# Nanobody variants against 8-oxo-dGTP diphosphatase

The target is 8-oxo-dGTP diphosphatase from Pasteurellaceae.

Target sequence: MDKKIIQVAAGIIRNEFGQIYLTQRLEGQDFAQSLEFPGGKVDAGETPEQALKRELEEEIGIVALNAELYERFQFEYPTKIISFFFYLVNEWIGEPFGREGQEGFWVEQHALDAGQFPPANAKLIHRLLNETHNFI

Starting nanobody, numbered sequentially along the chain: EVQLVESGGGLVQPGGSLTLSCAASGSDFSLYAMAWYRQAPGKKRELVAGISSSGNTGYMDSVKGRFTISRDNAKNSVYLQMNSLRAEDTAVYYCAAVRRTSGGKEQYWGQGTLVTVSS

Folding the sequences together gives this model.
């Protein structure tokens, strides 16, 4: 029996200092794999970009003025498949904060650690790290 | 440096309309994203709407469908058309200019213009 496919849009909110805004799930004692990019499910009648902009306003109180598709992939869980749409957001208005009560903070892009994210994000995190380790 | 002056605030009845204007001077206005914020008595300043240097817009949910942000780079001006006004929209409205570059963030504020929505 085929699993349901759920679309999720998430934002890579990068500031002028090369830092990325992340939220943290407060479940589990070691907080391993607890970091998340802000975002959520794509609703019926929305594009992934529309869902991203709505979710960023709802979750962290910003207005995204651009959204560039950065990475798209699927990840299979025991009961579902999630189709991820990750957007790079370099232009936005407002200051991110946990509008739904979640904790949020800025992390240096070069300091991202795939072990702090769910396994689904491993490829994305490695891609982001490779951007900062290129030598000229 | 950018200097910003808001105008167009006033007293309006619920369901009414009002247009706010913000005039910019001092620097190349076309390089900045522009935003409207508001601050009600006893509350923190909150974002209302934004417009990029290229004209892309975005709105907070509380004002979507009622407010429209626009800009005229030739006049160094940004506007907020406010329709279907509610008592909850009563606030001092502030214009902001924002630019983010690798050298840091530039952000400038106007002095604010009062909007009162009351019978």

Every structure and binding outcome here is predicted by computation, and none is measured.

## Round 1

Q: Good or bad for binding: I51Y, in the binder's CDR2?

A: Very bad, the prediction says. I51 only grazes target L65, and with tyrosine there the binder cannot be placed reliably. One inference is that the larger ring disturbs CDR2's own packing. The starting design remains the template, the best design so far.

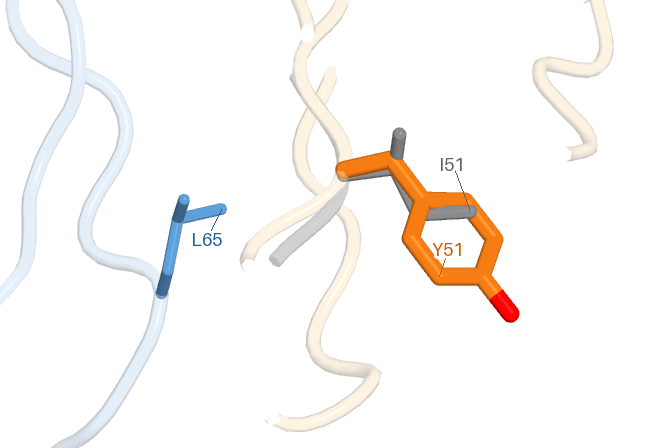
I51Y is laid onto the earlier design's pose near target L65, with the old side chain gray, the new one orange and target residues blue. Each close-up shows one of several predicted models, with close polar atoms joined by dashes; the text counts only contacts that most of the models share.

## Round 2

Q: Does the A33I variant, changed in CDR1, bind the target more tightly than the template does?

A: Yes, it is predicted to bind more tightly. Alanine hardly reaches target L65, E91 and I93, whereas isoleucine rests against all three. The added nonpolar contact probably outweighs two losses: the hydrogen bond from binder N56 to the target's L65 backbone, and binder V98's contact with target I93. Binder D61 also no longer sits near the like charge of target E58. A33I joins the template.

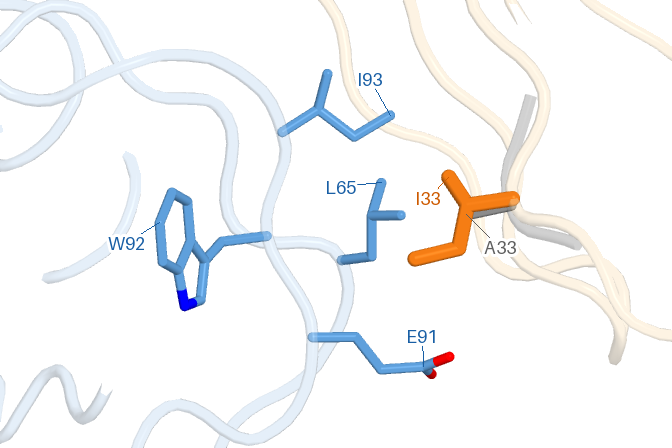
A33I is shown with target L65, E91, W92 and I93.

## Round 3

Q: Is it true that S102P, in CDR3, would leave binding unaffected?

A: No, predicted binding rises. Serine and proline both merely brush target E16, so direct contact does not explain the gain. Proline restricts the backbone and may steady the loop, which would fit the return of binder V98's contact with target I93. S102P is carried forward.

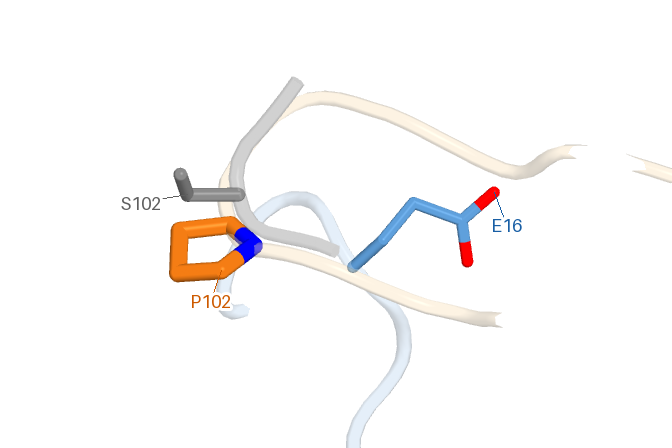
S102P is shown with target E16.

## Round 4

Q: Does K105G, in CDR3, make this nanobody a better binder?

A: No, it is modelled as a worse one. K105 lies against target E16 and forms a salt bridge with target E95, while glycine keeps no stable contact. A long, positive side chain appears to suit this acidic patch. The template keeps K105.

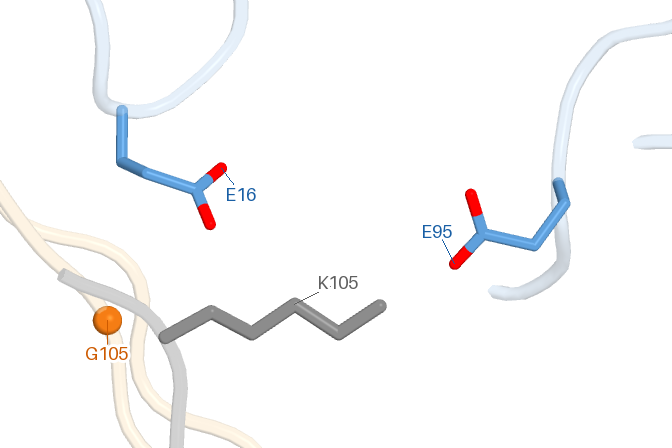
K105G is shown with target E16 and E95.

## Round 5

Q: Good or bad for binding: S52R, in CDR2?

A: Bad, by a large predicted margin. The small serine sits against target L65, but the arginine variant has no dependable bound arrangement. A long, charged side chain probably fits poorly beside that leucine. The template keeps S52.

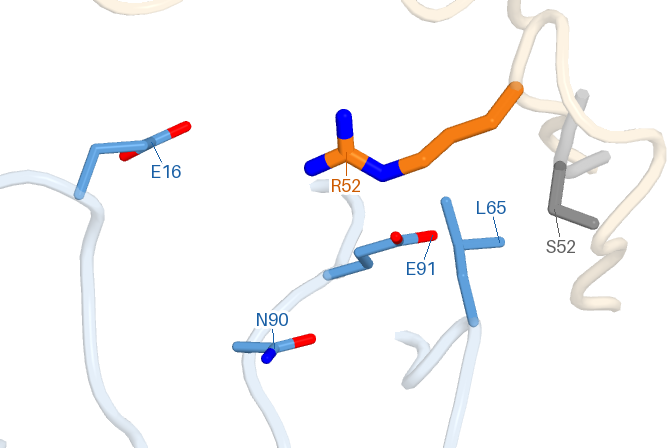
S52R is shown with target E16, L65, N90 and E91.

## Round 6

Q: Does the G50A variant, changed in CDR2, bind more tightly than the template does?

A: No, it is expected to bind less tightly. Glycine scarcely meets target L65 and I93. Alanine presses on both, but binder A35 loses its contact with target I93. The added methyl group may act as a wedge, so a new contact need not be a net gain. G50 stays.

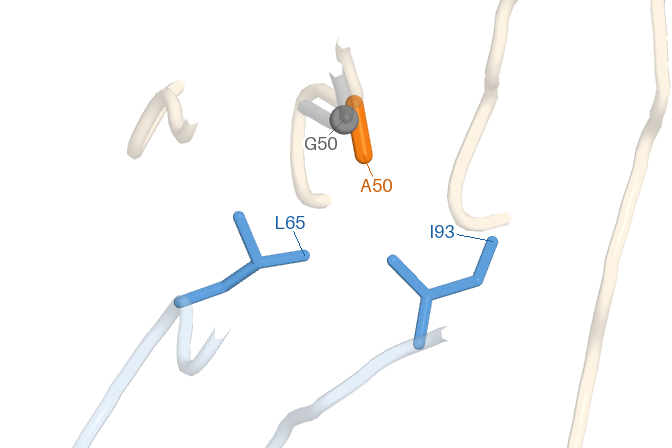
G50A is shown with target L65 and I93.

## Round 7

Q: Is it true that I51S, in CDR2, would leave binding unaffected?

A: No, computed binding drops. Either residue only skims target L65, and binder D61 even gains contact with target E57, so the contacts do not explain the loss. Since both tyrosine and serine do worse, isoleucine may supply the right nonpolar bulk to support CDR2. I51 stays.

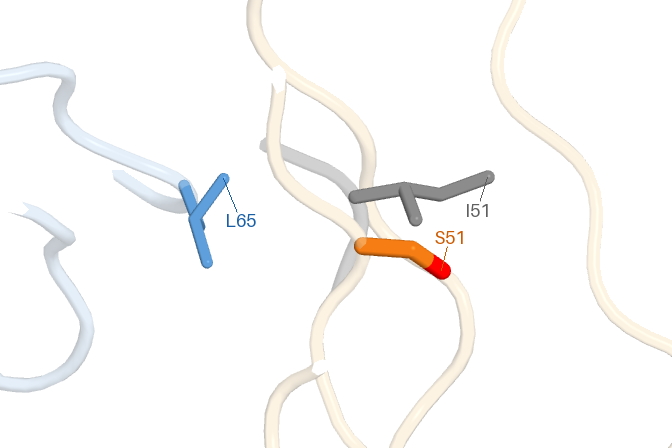
I51S is shown with target L65.

## Round 8

Q: Does R100N, in CDR3, make this nanobody a better binder?

A: No, it is predicted to be a far worse one. R100 forms a salt bridge with target E16, lies against target W92 and hydrogen-bonds to that tryptophan's backbone. With asparagine, no trustworthy complex emerges. A shorter, neutral side chain presumably cannot do these jobs together. The template keeps R100.

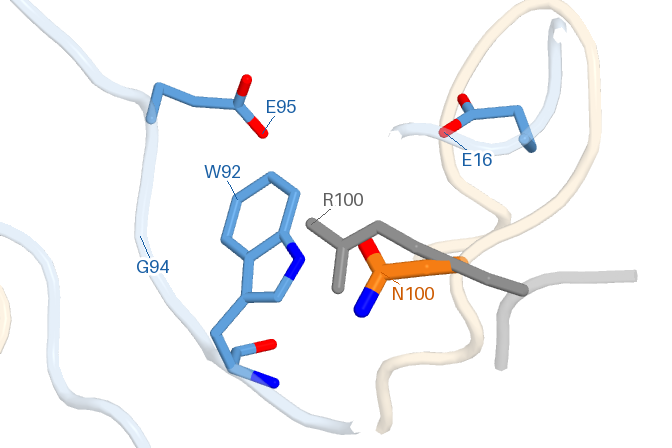
R100N is laid onto the earlier design's pose, with target E16, W92, G94 and E95.

## Round 9

Q: Good or bad for binding: K105W, in CDR3?

A: Very bad, as modelled. Lysine's contact with target E16 and salt bridge to E95 give way to a ring lying along target W92, I93, G94 and E95.

The rest of the interface shifts too. Binder I33 and S52 lose their contacts with target L65, while binder N56 gains contact with that leucine and a hydrogen bond to target E91. Binder R100 moves its hydrogen bond from the backbone of target W92 to that of N90. The ring seems to cost both a charge pair and the original fit. K105 stays.

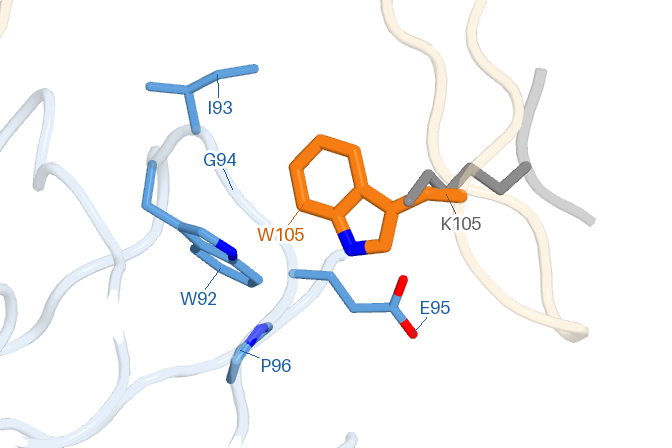
K105W is shown with the old binder laid onto the new pose, beside target W92, I93, G94, E95 and P96.

## Round 10

Q: Does the T101A variant, changed in CDR3, bind more tightly than the template does?

A: No, it is predicted to bind about as tightly. Both residues make only glancing contact with target E16, which suggests that the threonine side chain contributes little. Elsewhere, binder D61 gains contact with target E57 but approaches the like charge of target E58. The template keeps T101.

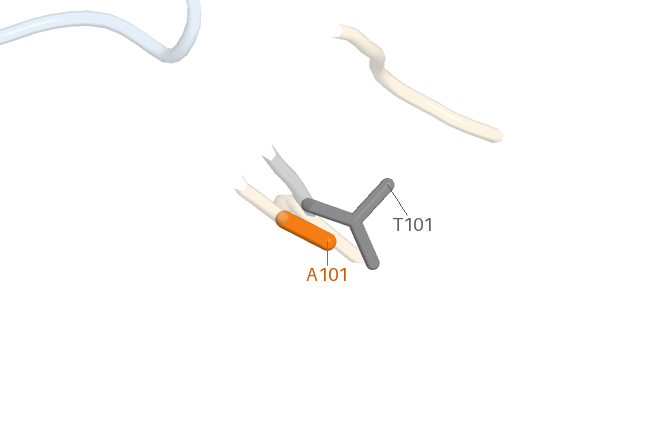
T101A is shown with no target residue close enough to be drawn.

## Round 11

Q: Is it true that G58V, in CDR2, would leave binding unaffected?

A: No, predicted binding drops sharply. G58 lightly touches target V63 and L65, and the valine variant cannot be positioned with confidence. Although these neighbours are nonpolar, there may be no room for a branched side chain, or the backbone may need glycine's flexibility. G58 stays.

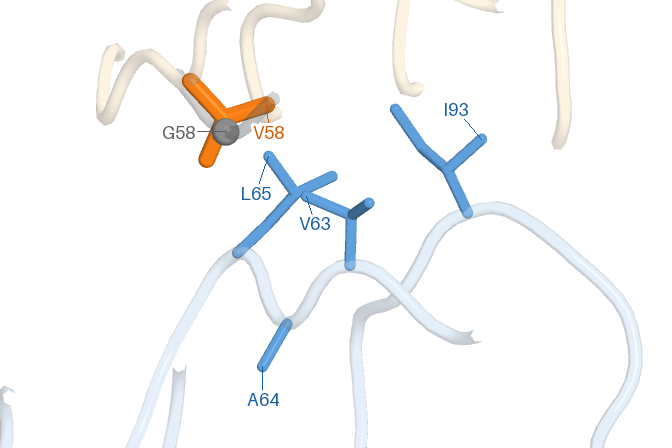
G58V is shown with target V63, A64, L65 and I93.

## Round 12

Q: Does G50Y, in CDR2, make this nanobody a better binder?

A: No, the computation makes it a far worse one. Glycine sits just within reach of target L65 and I93, while tyrosine leaves the binding arrangement uncertain. Alanine hurts here and tyrosine hurts more, which points to a shortage of space. The template keeps G50.

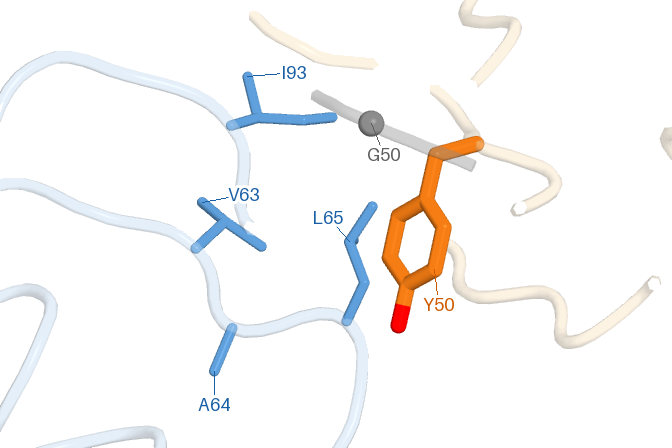
G50Y is shown with target V63, A64, L65 and I93.

## Round 13

Q: Good or bad for binding: G104R, in CDR3?

A: Good, according to the prediction. Arginine, like glycine, only brushes target E16, so no new contact accounts for the improvement. Extra positive charge near the acidic target residues E16 and E95 may add attraction at a distance. G104R joins the template.

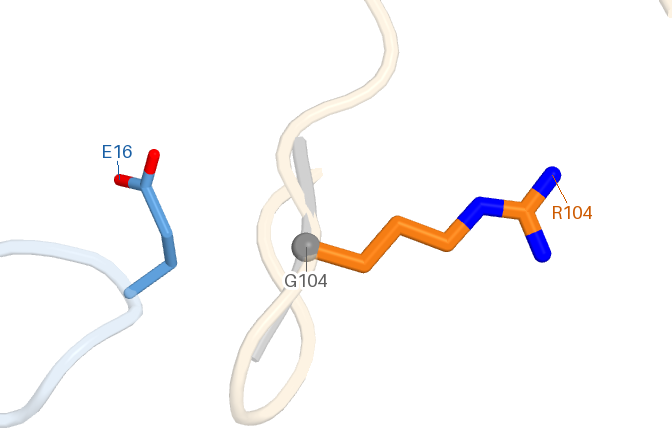
G104R is shown with target E16.

## Round 14

Q: Does the K105N variant, changed in CDR3, bind more tightly than the template does?

A: No, it is modelled as binding less tightly. Asparagine keeps the contact with target E16 and adds a hydrogen bond to it, but the salt bridge to target E95 disappears. Binder I33 also loses contact with target I93, while binder D61 gains contact with target E57. Glycine, tryptophan and asparagine all remove the positive charge, a likely shared reason for their losses. K105 stays.

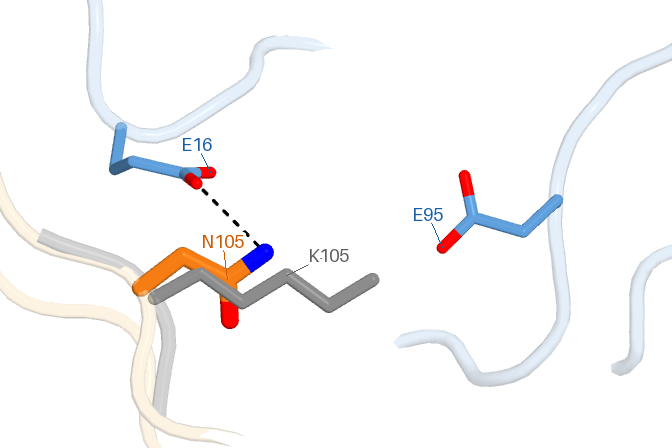
K105N is shown with target E16 and E95.

## Round 15

Q: Is it true that R100W, in CDR3, would leave binding unaffected?

A: No, expected binding falls steeply. Tryptophan leans on target N15 and E16, but gives up arginine's salt bridge to E16, along with its contact and backbone hydrogen bond at target W92. Binder I33 also loses contact with target I93. Together with R100N, this suggests that neither bulk nor polarity alone replaces arginine. The template keeps R100.

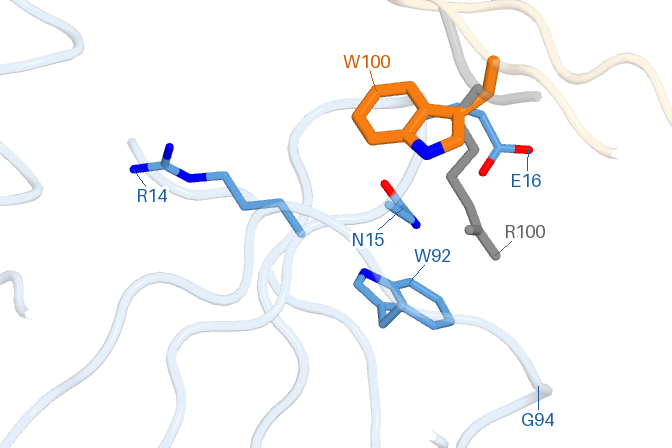
R100W is shown with target R14, N15, E16, W92 and G94.

## What this target wants from a binder

The best design of the series carries A33I, S102P and G104R. It is predicted to bind far better than the start, and its interface is modelled with confidence.

Final sequence: EVQLVESGGGLVQPGGSLTLSCAASGSDFSLYIMAWYRQAPGKKRELVAGISSSGNTGYMDSVKGRFTISRDNAKNSVYLQMNSLRAEDTAVYYCAAVRRTPGRKEQYWGQGTLVTVSS

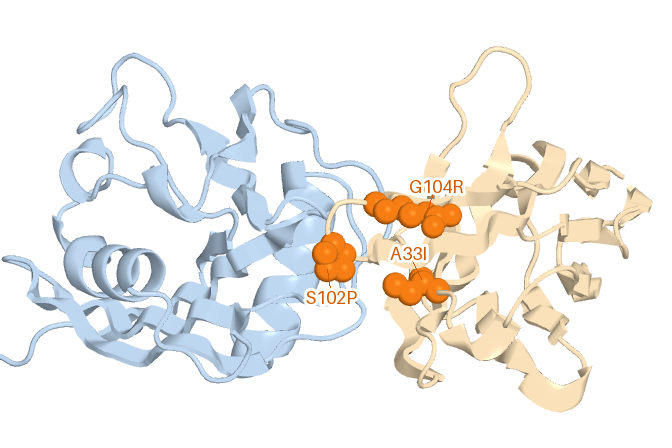
The whole final complex is shown with the target pale blue, the binder pale orange and the side chains that differ from the start as orange spheres.

The predictions favor a close nonpolar fit over the target's loop residues V63, L65 and I93. Isoleucine suits binder position 33 better than alanine, reaching target L65, E91 and I93. Binder A35, L47 and V98 also meet target I93, and binder L47 and M60 cover target V63. Binder N56 hydrogen-bonds to the target's L65 backbone, and the backbone of binder D61 to target E57. These supporting positions are not varied here, so their best residues remain unknown.

Around target E16 and E95, the predictions favor long, positive side chains in CDR3. Binder R100 pairs with target E16 and engages W92, while binder K105 pairs with target E95. A backbone hydrogen bond also links binder G103 to target E16. Binder P102 and R104 help with little direct contact, and position 101 tolerates alanine.

In CDR2, the predictions favor glycine at 50 and 58, isoleucine at 51 and a small residue, serine, at 52. They argue against adding bulk at these positions, shrinking I51 to serine, or replacing R100 or K105 with a neutral residue, even one that makes new contacts.